# A minibinder against a Parcubacteria response regulator

The binder covers a mixed surface of helices and loops, where exposed hydrophobic side chains lie between charged residues. This surface belongs to a two-component transcriptional regulator of the winged helix family from the Parcubacteria group, and the sequence shown may be just one of its domains.

Target sequence: MRDMSKLSKTKPTKTKVKDKTILIIEDDRFVSGMYADKLISVGFKVHSAFDGEAGLNLALANHPDIILLDVMLPIIDGFEVLRRLKSNKELASVPVIILSNLGDPEQVKTGLKLGASDYMIKAYFVPSEVLAHIQALVK

Starting minibinder, 76 residues: QKFSRSQQKSITKILLILQYMLKEGEYDSAKMEEMRKIAKKAGVEEIFDKLLEILSKKLSKEEIAKQLRPFYQEVL

Every structure and binding effect described here is computed rather than measured. Each variant is built from the best design so far and compared with it. Target residues are labelled as such, and all others belong to the binder.

## Helix 1 and the flanking contacts

When E24K, Y72F and L76F are introduced into the starting design, predicted binding is weakened. Originally, E24 hydrogen-bonds to target S128, Y72 hydrogen-bonds to the backbone of target A123, and L76 rests against target L102 and G103. The variant cannot be placed reliably, so its contacts are unknown. Lysine cannot accept hydrogen bonds as glutamate does, which may contribute.

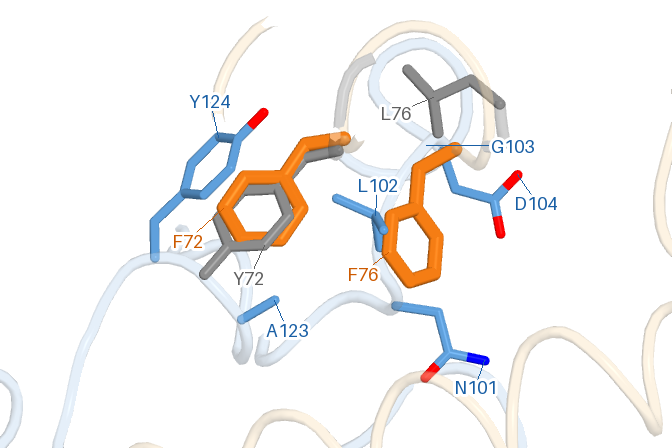
Y72F and L76F, overlaid on the earlier pose near target L102, A123 and Y124, with old side chains in gray, new ones in orange and target residues in blue. Only one of the repeated predictions is pictured each time, with dashes for its possible hydrogen bonds; the description keeps to bonds found in a majority of the models.

The variant carrying K9N, K23H and E24Y is predicted to destabilize binding. It replaces residues that form salt bridges, K9 with target D27 and D70 and K23 with target E129, and again removes the E24 carboxylate. No dependable pose emerges, but giving up charge pairing and hydrogen bonds together is a plausible cost.

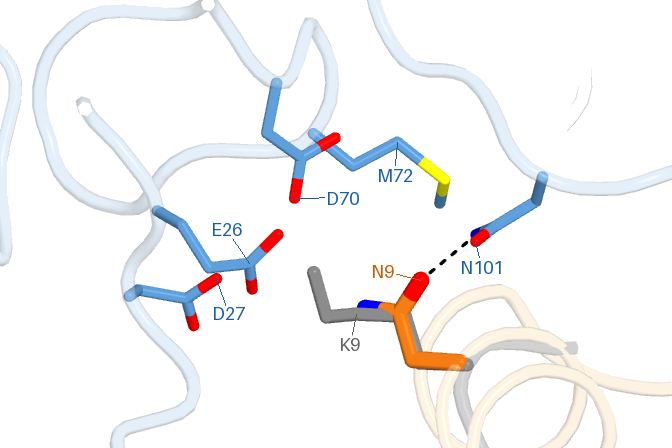
K9N beside target D27, D70 and M72.

The computed affinity of the L15E, K23R and Q73E variant is lower than that of the starting design. L15 lies against target A123, while Q73 has no lasting contact. A carboxylate may be unwelcome against that small nonpolar residue, though the new pose is too uncertain to tell.

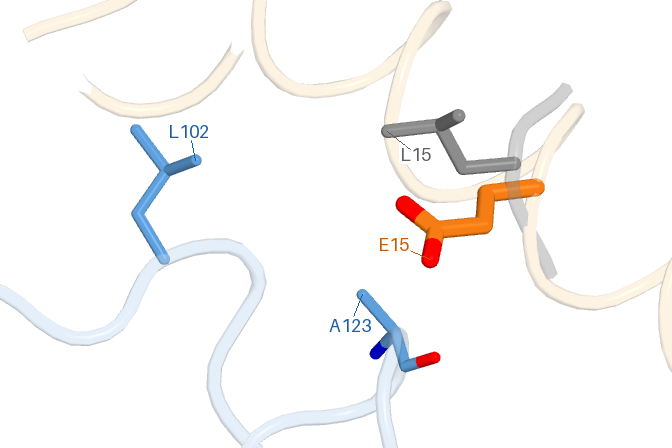
L15E near target L102 and A123.

L16R, K31G, Y72F and L76T amount to a probable large impairment in modelled binding. L16 sits on target V31 and M34, and K31 leans on target F30. Putting a charge on this hydrophobic patch could hurt, as could a flexible glycine in helix 2. The variant has no trustworthy pose, and the starting design remains the best so far.

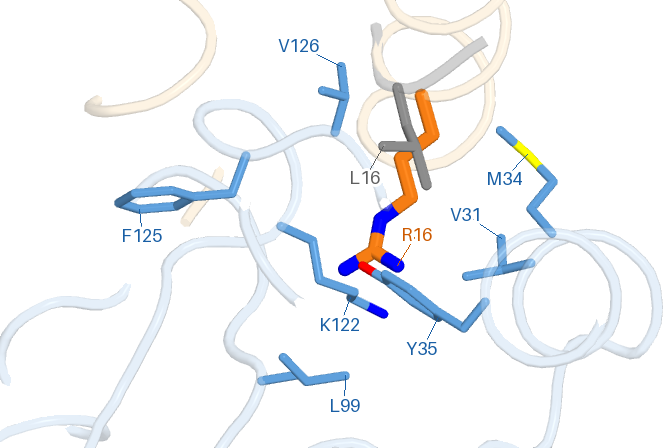
L16R, overlaid on the earlier pose among target V31, M34 and Y35.

## The target F30 patch and the periphery

With A30K, K31Y, E53D and Q73F, the modelled complex seems more tightly bound, and all four are carried forward. K30 makes a new salt bridge with target D37, and Y31 covers target M34 as well as F30. D53 and F73 make no steady contact. The aromatic ring may suit this hydrophobic patch, although no mutation is tested alone. The gain comes despite K9 losing its salt bridges.

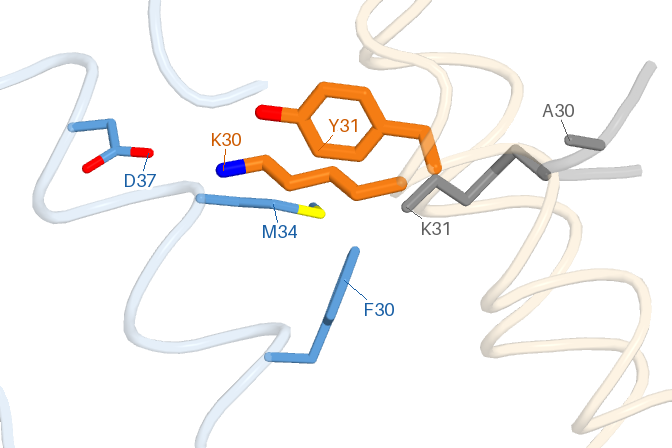
K31Y and A30K beside target F30, M34 and D37.

When I17K and K30R are added, predicted binding is greatly weakened. I17 previously presses against target F30, and the variant has no reliable placement. Since arginine preserves the charge at position 30, the likelier cause is exchanging a hydrophobic contact for a charged lysine at 17.

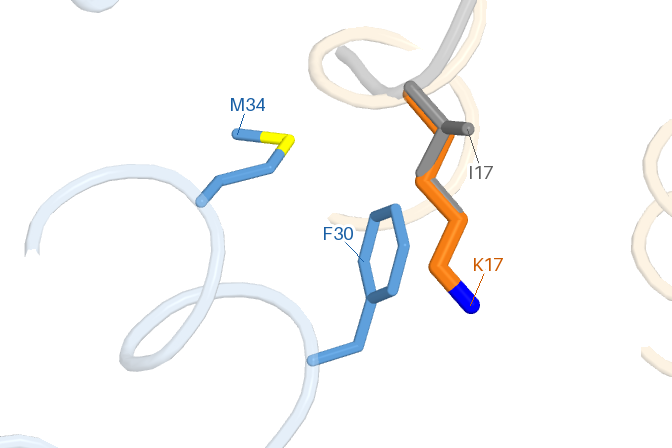
I17K next to target F30 and M34.

For R5L with L15A, the predicted verdict is stabilizing, and both are kept. At this stage neither position touches the target consistently, before or after mutation. Elsewhere, Q19 gains contact with target V126 and E74 with target N101, so any benefit appears indirect.

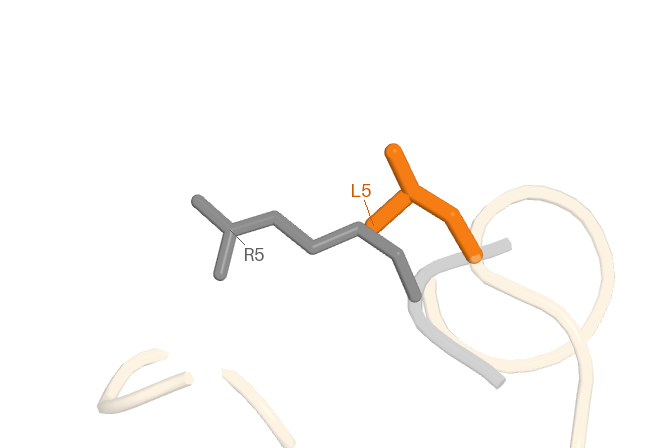
R5L, with no target residue close enough to draw.

The M35A, I38T and Y72V variant has higher predicted affinity and becomes the best design so far. Position 72 gives up its contact with target A123, and none of the new side chains engages the target steadily. The binder shifts: K9 regains its salt bridge with target D27 and its hydrogen bond to the target M72 backbone, while K30 parts from target D37. Smaller side chains may let the binder settle differently.

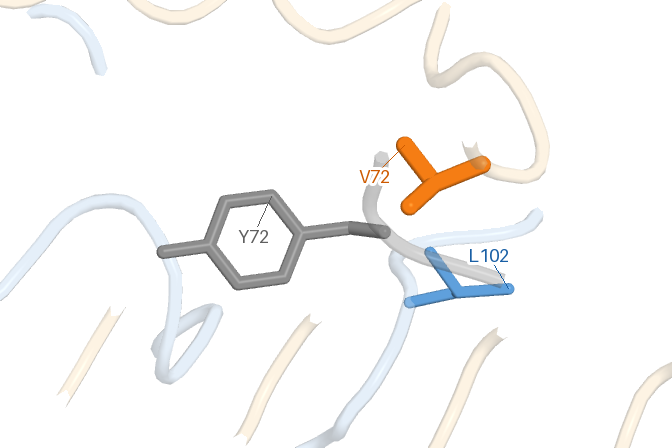
Y72V near target L102, with the old binder overlaid on the new pose.

## Polar contacts around target D28 and S128

E24D with K61R is a probable wash for predicted binding, and neither is kept. The shorter D24 retains the hydrogen bonds to target S128 but loses the salt bridge to target K38. R61 preserves the pairing that K61 makes with target E129. These conservative exchanges seem to retain enough of the original chemistry.

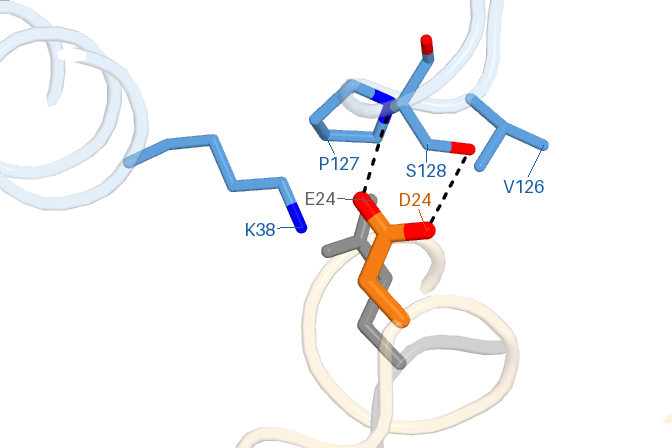
E24D beside target K38, V126 and S128.

With K13W and F73M, the modelled complex seems far more loosely bound. K13 forms a salt bridge with target D28 and lies against target V31, whereas W13 offers only a hydrogen bond to that aspartate. Position 73 moves from target L102 to Y124, and I17 loses contact with target M34. A bulky neutral ring probably fits the acidic site poorly, though F73M may share the responsibility.

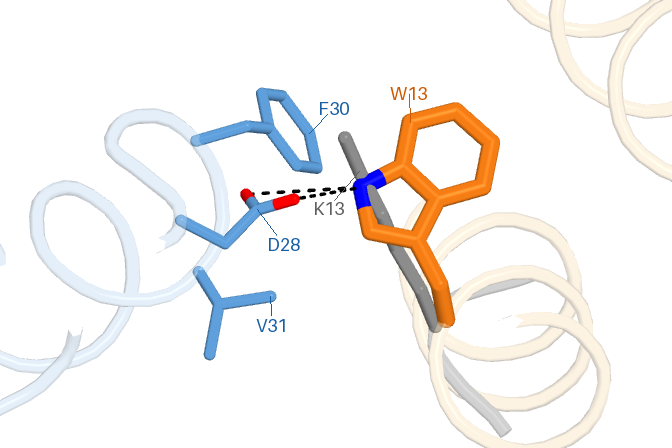
K13W near target D28, F30 and V31.

Introducing K61Q and V75T leaves predicted binding essentially unchanged, so the pair is dropped. Q61 replaces the salt bridge to target E129 with a hydrogen bond and stays against target F125, suggesting that a charge is optional here. Neither residue at 75 has a lasting contact.

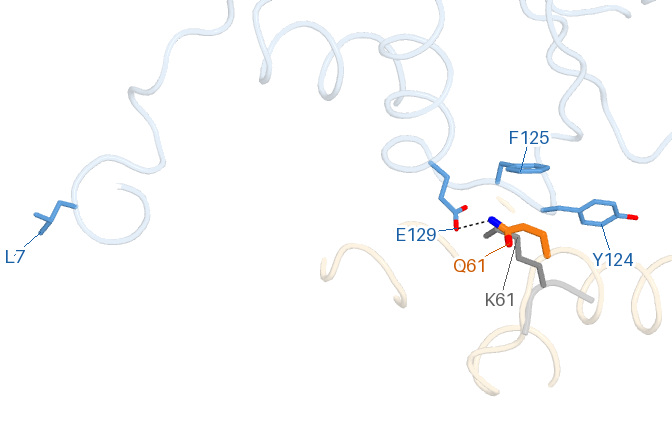
K61Q beside target Y124, F125 and E129.

The combination of K9Y, K23L, L68I and L76E is computed to be neutral for binding and is not retained. Y9 trades the lysine's bonds with target D27 and M72 for a hydrogen bond to target E26. Position 68 loses contact with target Y124, while K23 and L76 have little contact to lose. New packing of Y31 on target M34 and V72 on target A123 may help offset the losses.

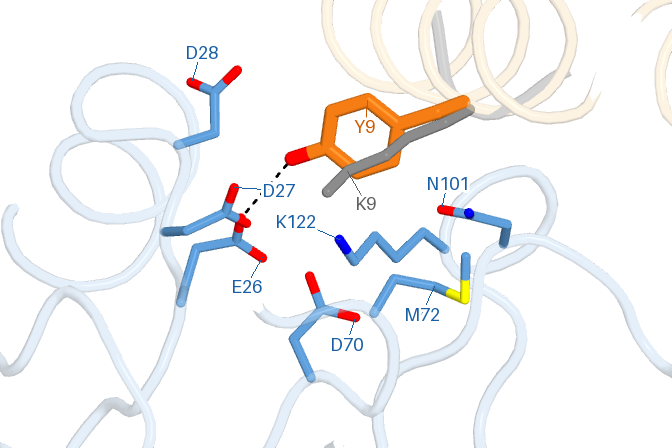
K9Y among target E26, D27, M72 and N101.

## The interface margins

Predicted affinity is higher with L22I and A65I, and both are carried forward. Neither isoleucine holds a contact with the target, although A65 previously touches target Y124. K23 now lies against target V126 and forms a salt bridge with target E129. The mutated residues' own contacts do not explain the gain.

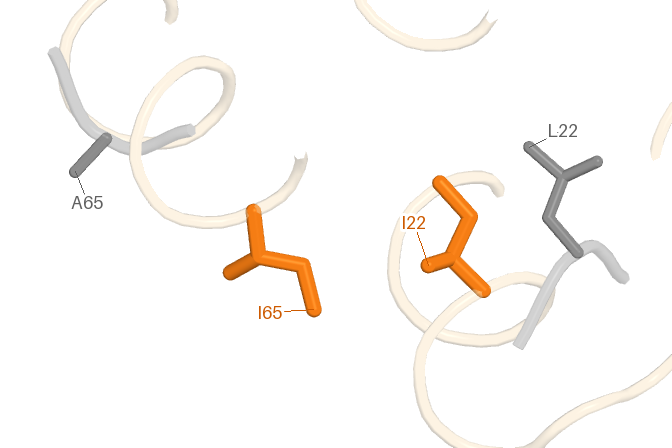
A65I and L22I, with the old binder overlaid on the new pose and no target residue close enough to draw.

S4T, E26N and L76Q probably make no difference to modelled binding and are left out. These loop positions have almost no contact with the target, beyond L76 grazing target N101. Elsewhere, Q8 gains a hydrogen bond to the target N101 backbone while K23 loses its contacts, changes that may cancel.

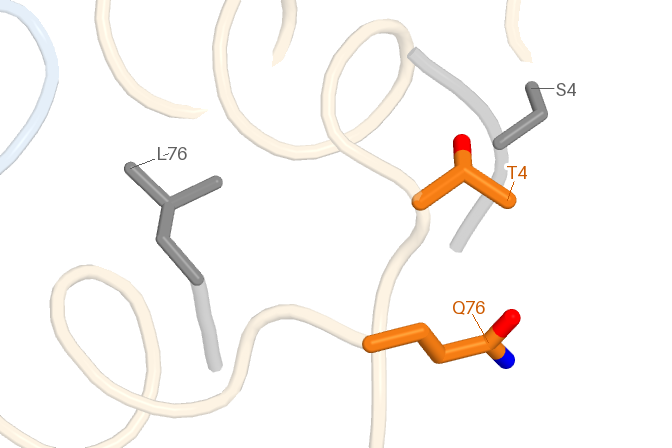
L76Q and S4T, with the old binder overlaid on the new pose and no target residue within drawing range.

## The charged residues of helix 1

With K9E, K23M and Y31N, the predicted complex seems more loosely bound. E9 loses the salt bridge to target D27 and only brushes target M72 and N101. M23 still meets target V126 but cannot pair with target E129, and N31 scarcely reaches target F30. Repulsion from the acidic patch and reduced hydrophobic cover could both contribute.

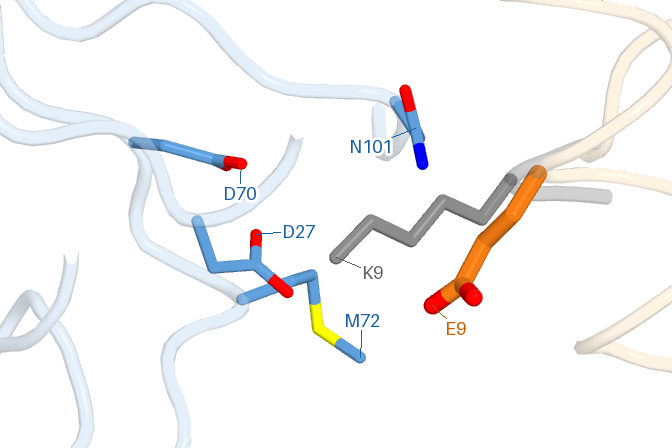
K9E near target D27, D70, M72 and N101.

When L5I, K9E, K13R and E24K enter the best design so far, predicted binding is greatly weakened. The binder shifts, leaving E9 against target L102 and I5 just grazing it. K24 loses the glutamate's bonds to target K38 and S128, whereas R13 keeps the salt bridge with target D28. The two charge reversals are therefore the likeliest causes.

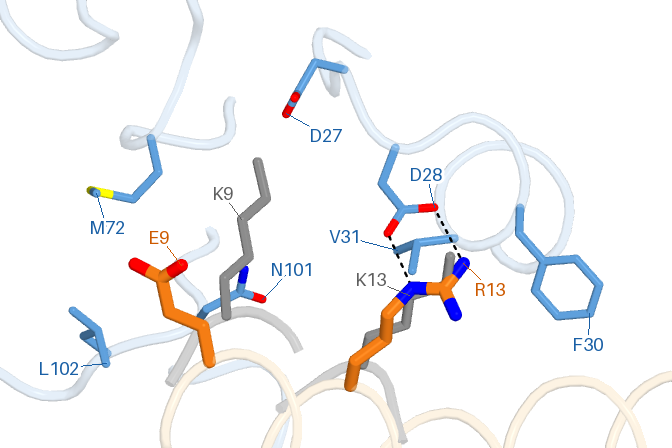
K9E and K13R near target D27, D28, V31 and L102.

## The whole interface

The overall best design is the one produced by L22I and A65I, which also carries R5L, L15A, A30K, K31Y, M35A, I38T, E53D, Y72V and Q73F. Its predicted binding is far better than that of the start, and its interface is modelled with confidence.

Final sequence: QKFSLSQQKSITKIALILQYMIKEGEYDSKYMEEARKTAKKAGVEEIFDKLLDILSKKLSKEEIIKQLRPFVFEVL

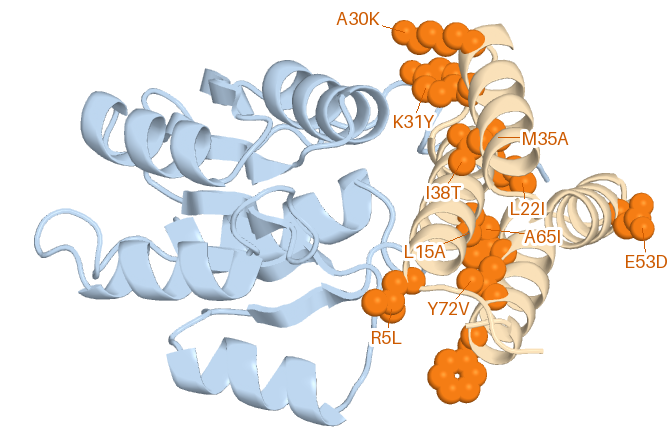
The final complex, with the target in pale blue, the binder in pale orange and side chains that differ from the start as orange spheres.

The predictions favor a helix 1 with a hydrophobic middle and charged ends. L16, I17 and Y20 cover target F30, M34, Y35 and P127, while T12 rests on target N101, K122 and A123, and Q19 hydrogen-bonds to the target A123 backbone. At one end, K9 and K13 pair with target D27 and D28. At the other, K23 pairs with target E129, and E24 bonds to target K38 and S128. From the sides, K30, Y31 and E34 surround target F30, and R69 and F73 meet target Y124.

Tyrosine at 9, aspartate at 24 and glutamine or arginine at 61 appear tolerated. The predictions argue against an acid at 9, a bulky neutral ring at 13, and a positive charge at 16, 17 or 24, although each of these is seen only alongside other mutations.